Student: The target is the abasic site processing protein.

Target sequence: MCGRYATFTRLDEQPGLFDLDVITEDVAARPQNWNVAPTTGVPIIVERYDDGLSREAHLAHWGLLPPWAKDKSFSAKMINARSETVAEKKSFAPSLKKRRCIVPADGYYEWKKVGSAKQPYYISRTDGQPLAFAGLYSWWKDGDAWLLSTTIITKAAEQLADIHERVPVILDQEDFSDWLDPQEENPDAALEIISHPNPDLNAIPVRKDVGKVGVNSPENIVEIPAEDVIG

Starting binder: MDFLGLSEEGLDEIMREEYREFFKMTLIDKSKELKKNGEEFDFDKEFKKFKKEYGKNPLFDDVLNHYDEFKEFIESL

Structure prediction before any mutation:
Amino acid sequence: MCGRYATFTRLDEQPGLFDLDVITEDVAARPQNWNVAPTTGVPIIVERYDDGLSREAHLAHWGLLPPWAKDKSFSAKMINARSETVAEKKSFAPSLKKRRCIVPADGYYEWKKVGSAKQPYYISRTDGQPLAFAGLYSWWKDGDAWLLSTTIITKAAEQLADIHERVPVILDQEDFSDWLDPQEENPDAALEIISHPNPDLNAIPVRKDVGKVGVNSPENIVEIPAEDVIG
Amino acid sequence: MDFLGLSEEGLDEIMREEYREFFKMTLIDKSKELKKNGEEFDFDKEFKKFKKEYGKNPLFDDVLNHYDEFKEFIESL
């Protein structure tokens, strides 16, 4: 399960990282977060036509809620979508066809199981570029209010399998336009893109405090001394 | 609240489309299950089950408006 990540690069200060045309006020105002948790508000990047093609960052609830969900609590089990079944799951298949997004991140966390203990790792690109998680989004109506929600697509680990068996699908920049294309509705095109290997990733062991939800500090991504690493 | 530039009418149409797709996928899954077991598919029976479970959702009227379309679709498989 990919359930924790960091977003400390300010998209409003570097919109060119994703070639953003629009950044909503709530995304721009969002504080840096070295410990993003499920069921919180997160930036997503979409494309839509608005007098020409526009690439935009919007705030979404992490935990996808399809329109037929009976209440908001459903979102807690919808934080990831497995690429192996995404085209066949009622929760995800319509979004795979029509509502694909990028979830931007600086890096993410995974916990390596070592006996009865767990060692957290911070995982990021070796080339220092941001992560572009392949995501899906949907709309849900809570009474009179609309909620935009998202999920992150995962796959079997290609690298770092000794840390965890699942990894987020991470897009290369050359795939952004085809993935985000609002006019492409053939799910086979989307499945082809998410079959591409992830970019090269680096993993560093980090402090256990990152496991505590709400611990928001740049210290979360500082490599710990080798003698402190579990295992 | 930012609707990705969509009107409330546009969002409502997205909701209706997804609910129709959800029902269509439910029918396909049930049809495959019954075929695997050598059992007959009965659209009216499955529609009644779906109505019992989801009929309180106001988008359900949209499924009723497309009843014949769904029946024709699944029977053509």
């Amino acid at each position: 399960m990919c359930g924790r990540y960091a977003t400390f690069t300010r998209l409003d200060e570097q919109p060119g990282l994703f070639d953003l045309d629009v950044i909503t006020e709530d995304v721009a105002a969002r504080p840096q977060n070295w410990n993003v948790a499920p069921t919180t508000g997160v930036p997503i990047i979409v494309e839509r036509y608005d007098d020409g093609l526009s690439r935009e960052a919007h705030l979404a609830h992490w935990g996808l809620l399809p329109p037929w969900a009976k209440d908001k609590s459903f979102s807690a089990k919808m934080i990831n979508a497995r690429s192996e079944t995404v085209a066949e799951k009622k929760s995800f298949a319509p979004s795979l066809k029509k509502r694909r997004c990028i979830v931007p991140a600086d890096g993410y966390y995974e916990w390596k199981k070592v006996g009865s203990a767990k060692q957290p790792y911070y995982i990021s690109r070796t080339d220092g570029q941001p992560l572009a998680f392949a995501g899906l989004y949907s709309w849900w109506k809570d009474g009179d209010a609309w909620l935009l929600s998202t999920t992150i697509i995962t796959k079997a680990a290609e690298q770092l399998a000794d840390i965890h068996e699942r990894v987020p699908v991470i897009l290369d920049q050359e795939d952004f336009s085809d993935w985000l294309d609002p006019q492409e509705e053939n799910p086979d095109a989307a499945l082809e893109i998410i079959s591409h290997p992830n970019p090269d990733l680096n993993a560093i062991p980090v402090r256990k405090d990152v496991g505590k939800v709400g611990v928001n500090s740049p210290e979360n991504i500082v490599e710990i001394p080798a003698e402190d690493v579990i295992g | 609240m930012d609707f990705l530039g969509l009107s409330e009418e546009g969002l409502d149409e997205i909701m209706r489309e997804e609910y129709r797709e959800f029902f269509k996928m439910t029918l396909i899954d049930k049809s495959k299950e019954l075929k695997k077991n050598g059992e007959e598919f009965d659209f009216d029976k499955e529609f009644k089950k779906f109505k019992k479970e989801y009929g309180k959702n106001p988008l359900f009227d949209d499924v009723l408006n497309h009843y014949d379309e769904f029946k024709e679709f699944i029977e053509s498989l």

All structures and binding changes here are computational predictions, not observations.

What does F3M/E18G/M25Y do to the binder?

Tutor: It is predicted to bind more weakly. Glycine gives up E18's salt bridge to target R99 and hydrogen bond to target S138. M3 keeps the old packing partners, while Y25 loses target E88. Removing the glutamate is a plausible cause, though the edits act together.

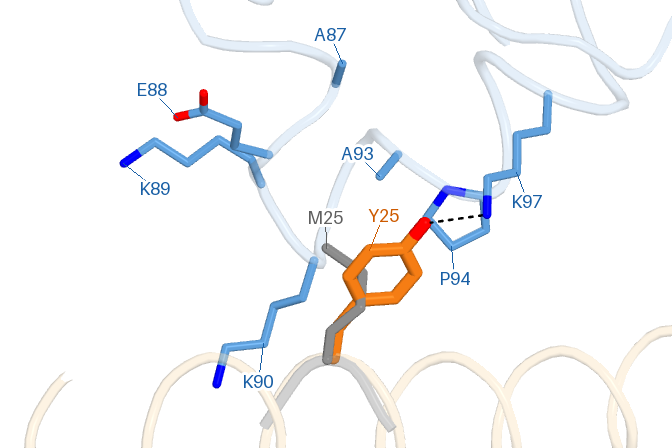
M25Y near target K90 and A93, with the old side chain gray, the new one orange and target residues blue. Dashes in these pictures mark polar contacts in a single prediction; some don't hold up in repeat predictions, and the text doesn't count them.

Student: What about L4Q/M15V?

Tutor: This is computed to be unfavorable. Binder L4 nestles against target V46, H58, Y137, W139 and L148, a largely hydrophobic patch; polar glutamine retains only the backbone hydrogen bond to target R48. The shorter V15 no longer reaches target W139, W140 or K141. Either loss could matter.

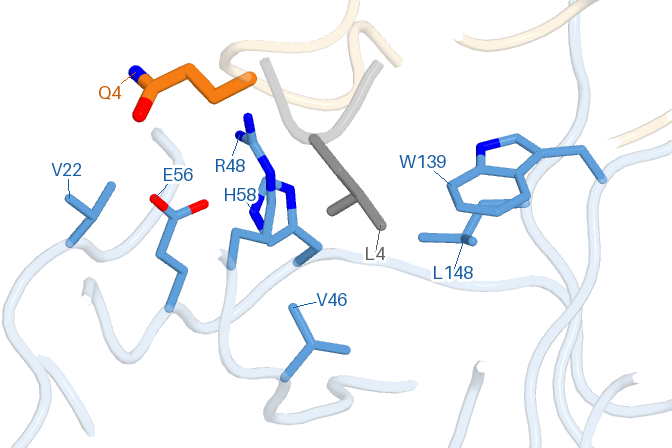
L4Q with target V46, H58 and W139.

Student: And D29E?

Tutor: Predicted binding is about the same. Either acid forms a salt bridge with target K90, so the extra length seems immaterial. The starting design remains the current lead.

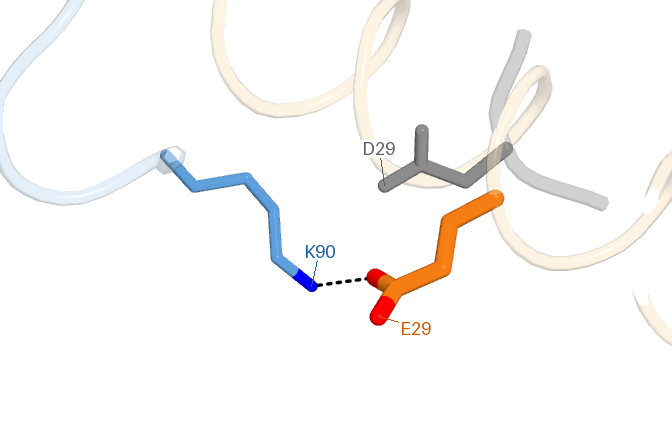
D29E beside target K90.

Student: How does N57S fare?

Tutor: It is computed to be neutral. This binder loop asparagine only grazes target P67 and W68, and serine makes no lasting contact, so there is apparently little to lose.

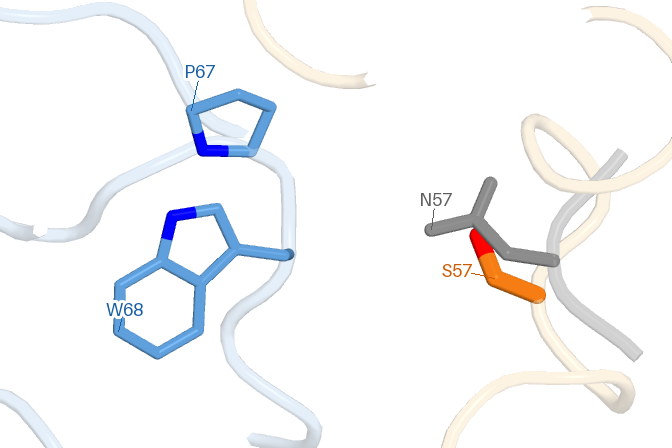
N57S near target P67 and W68.

Student: What happens with E21A/F22I?

Tutor: The variant is predicted to destabilize the complex greatly. In the binder's first helix, E21 pairs with target K97, and F22 rests against target W68 and K90. The variant cannot be placed reliably on the target, leaving its contacts and each edit's share unknown.

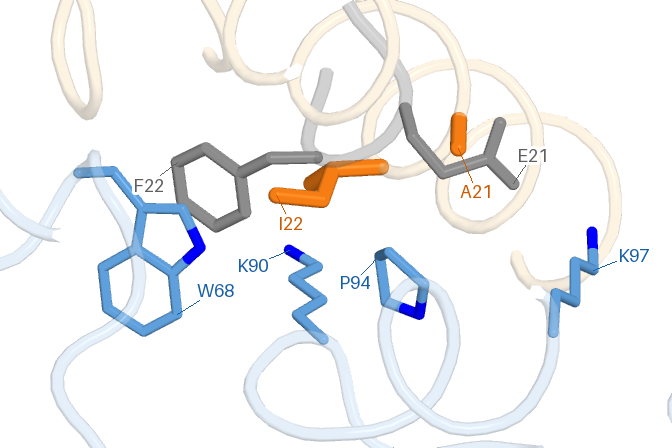
E21A/F22I with target W68, K90, P94 and K97.

Student: And L11Y/I14F/E21L?

Tutor: That is expected to hurt. Y11 keeps target W146 but loses L11's contact with target W139, F14 adds packing against target R99, and L21 cannot form the salt bridge to target K97. The added aromatic bulk apparently fails to compensate.

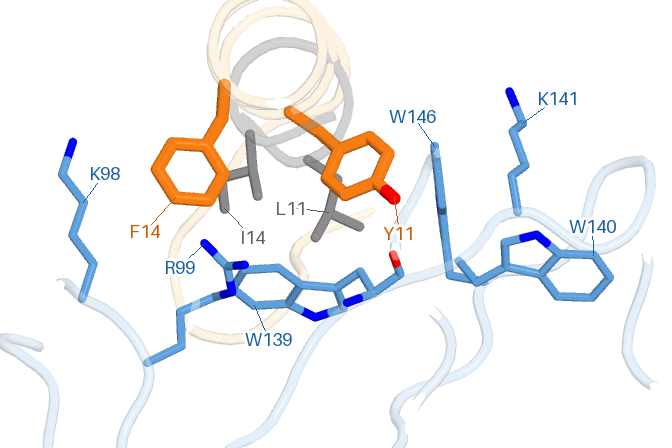
L11Y/I14F near target R99, W139 and W146.

Student: What of L11V/E18R/F22A?

Tutor: It is computed to be strongly unfavorable. No dependable bound arrangement emerges, so any explanation is tentative. The edits shrink side chains that cover target W139, W146 and W68, and put a positive charge where binder E18 pairs with target R99.

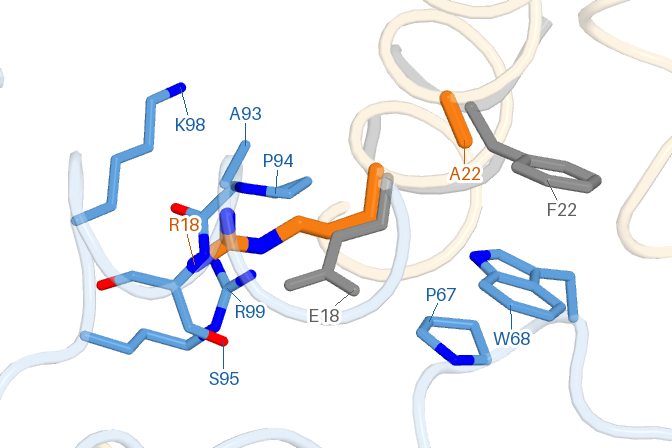
E18R/F22A, laid onto the earlier design's pose, near target W68 and R99.

Student: What does M1Q/D12E do?

Tutor: This variant is predicted to bind much more tightly. Q1 trades methionine's packing for a hydrogen bond to the backbone of target W146. Where D12 only brushes that tryptophan, E12 lies against it and forms a salt bridge with target K141, probably through its longer reach. Binder D2 also gains a salt bridge to target R48. Neither edit can be credited alone, and both enter the current lead.

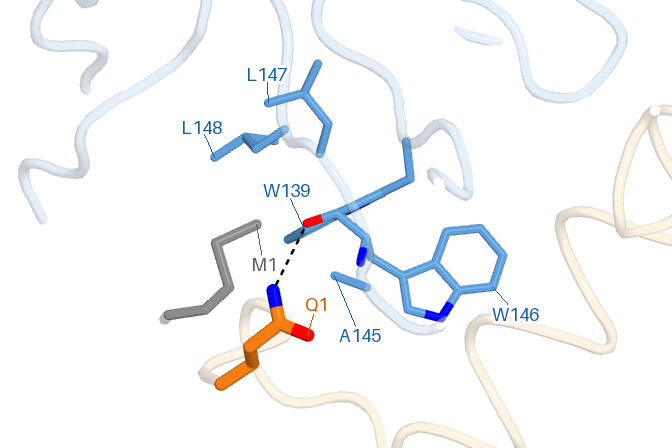
M1Q near target A145, W146 and L147.

Student: And L11A/E18S/P58I on that background?

Tutor: Much weaker binding is predicted. Alanine loses L11's hold on target W139 and W146, serine loses E18's salt bridge to target R99, and isoleucine loses P58's contact with target K141. These losses may add up.

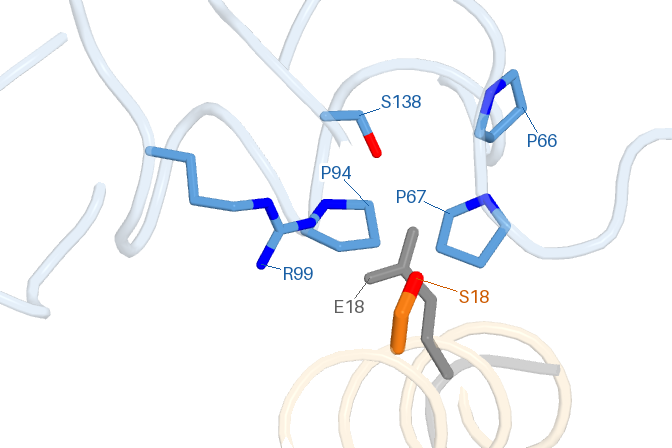
E18S with target P67, P94 and R99.

Student: How about D2I/D29N?

Tutor: The pair is predicted to destabilize the complex. Removing the acids breaks salt bridges to target R48 and K90. I2 gains packing against target L148 and a backbone hydrogen bond to target W139, but seemingly not enough to make up for them.

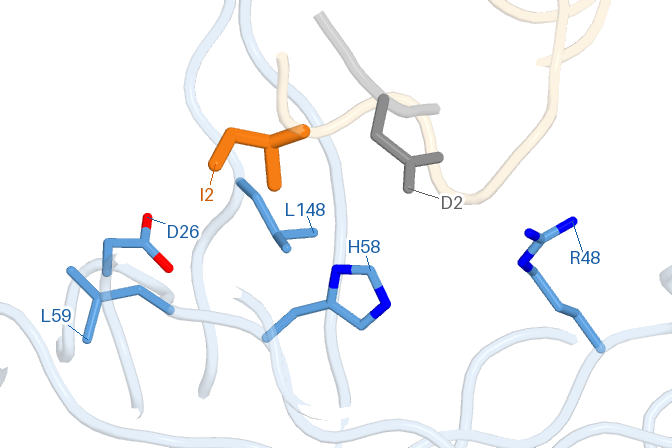
D2I near target R48, H58 and L148.

Student: What does Y19F change?

Tutor: It is expected to help, and joins the current lead. Both rings lie against target W68, so that contact doesn't explain the gain. Shedding the hydroxyl may suit a nonpolar setting, though contacts also shift at the binder's N-terminus.

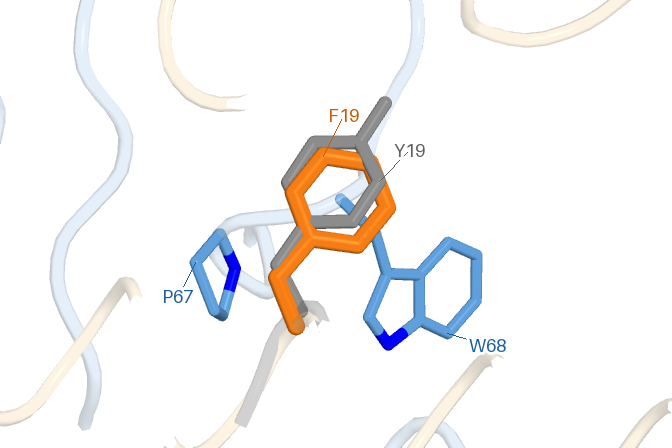
Y19F beside target P67 and W68.

Student: And M25A/E53Y/I74F?

Tutor: This is computed to be favorable, so all three edits carry forward. In the binder's second helix, Y53 gives up E53's salt bridge but still contacts target K70; an aromatic ring can sit well along a lysine. A25 still touches target K90, and position 74 has no persistent target contact before or after. The contacts don't reveal which edit helps.

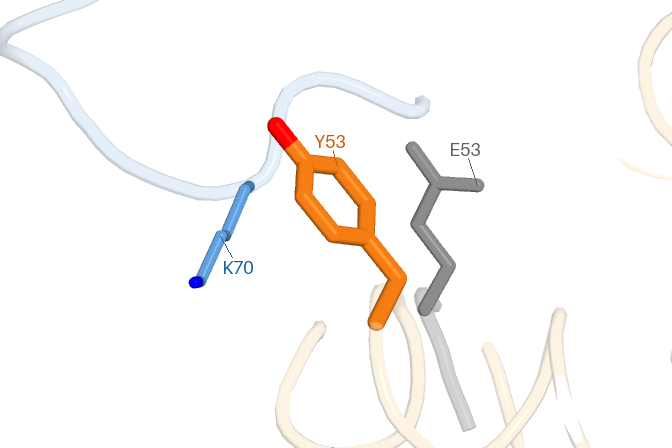
E53Y beside target K70.

Student: What happens with E18L/Y54R?

Tutor: It is expected to hurt badly. Leucine preserves E18's packing against target P67 and P94 but not its salt bridge to target R99, suggesting that the charge matters. However, R54 also loses the tyrosine's contact with target W68, and binder Q1 lets go of target W146.

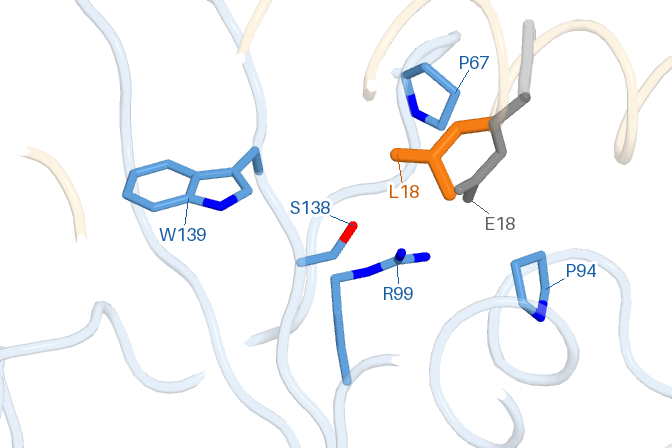
E18L with target P67, P94 and R99.

Student: What about F3M alone?

Tutor: Essentially no change is predicted, and the current lead keeps F3. Methionine holds on to target W146 but not W139, which instead gains a backbone hydrogen bond with binder D2.

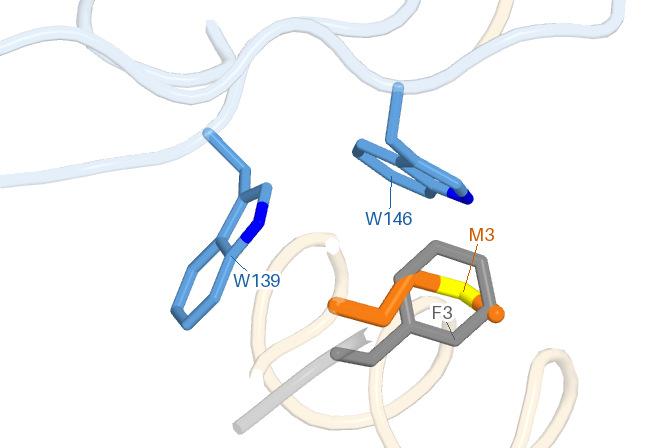
F3M near target W139 and W146.

Student: And a charge there, F3R?

Tutor: That is computed to be neutral too, so F3 stays. Arginine likewise leans on target W146 alone, with the same adjustment at binder D2. This loop position appears to accept varied long side chains.

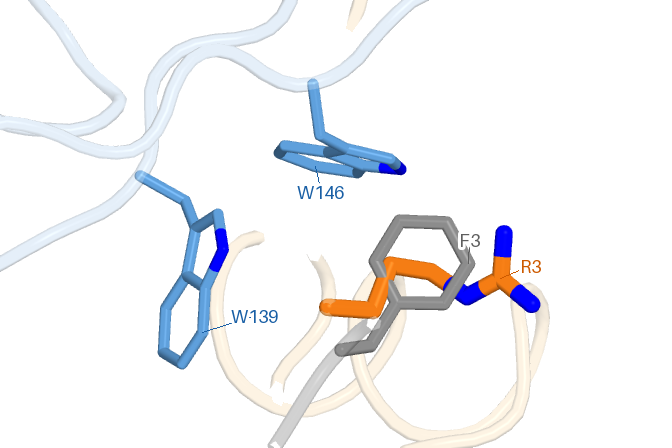
F3R near target W139 and W146.

Student: How does F22L fare?

Tutor: It is predicted to bind more weakly. Leucine still meets target W68 and K90, although binder A25 loses touch with that lysine. A broad aromatic ring probably fills this site better than a branched side chain.

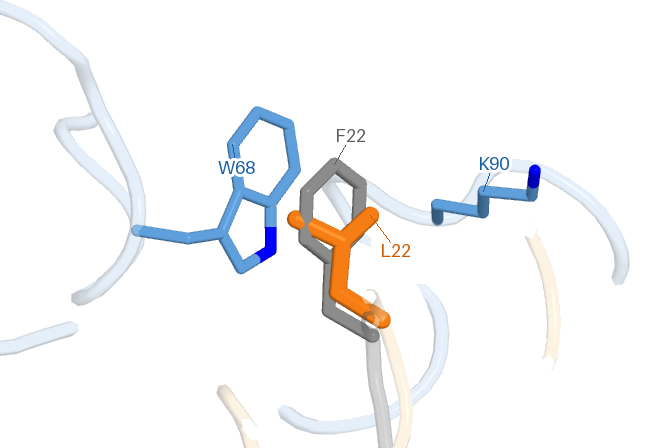
F22L with target W68 and K90.

Student: Which design comes out best overall?

Tutor: The one carrying M1Q/D12E/Y19F/M25A/E53Y/I74F, which is predicted to bind much more tightly than the start, with a confidently modelled interface.

Its sequence: QDFLGLSEEGLEEIMREEFREFFKATLIDKSKELKKNGEEFDFDKEFKKFKKYYGKNPLFDDVLNHYDEFKEFFESL

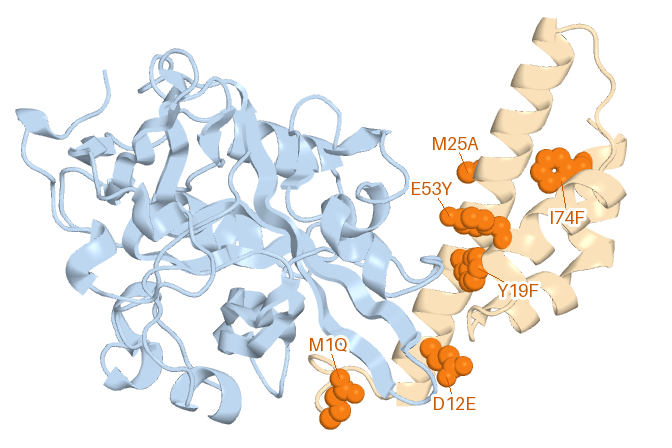
The final complex, with the target pale blue, the binder pale orange and side chains that differ from the start as orange spheres.

Student: So what does this target want from a binder?

Tutor: The predictions favor nonpolar cover for its tryptophans. Binder L4, L11 and M15 supply this around target W139 and W146, while binder F19, F22 and Y54 meet target W68. Single edits support phenylalanine over tyrosine at 19 and over leucine at 22.

Around that packing, they favor acids facing the target's basic residues: binder E18 with R99, E12 with K141, D2 with R48, and either acid at 29 with K90. Binder Q1 and Y53 also belong to favorable variants. Most of these preferences come from combined edits and are less certain.

Binder positions 3 and 57 tolerate the replacements tried. The predictions argue against variants that remove the acid at 18, put a polar side chain at 4, or shrink the hydrophobic side chains at 11, 15 and 22.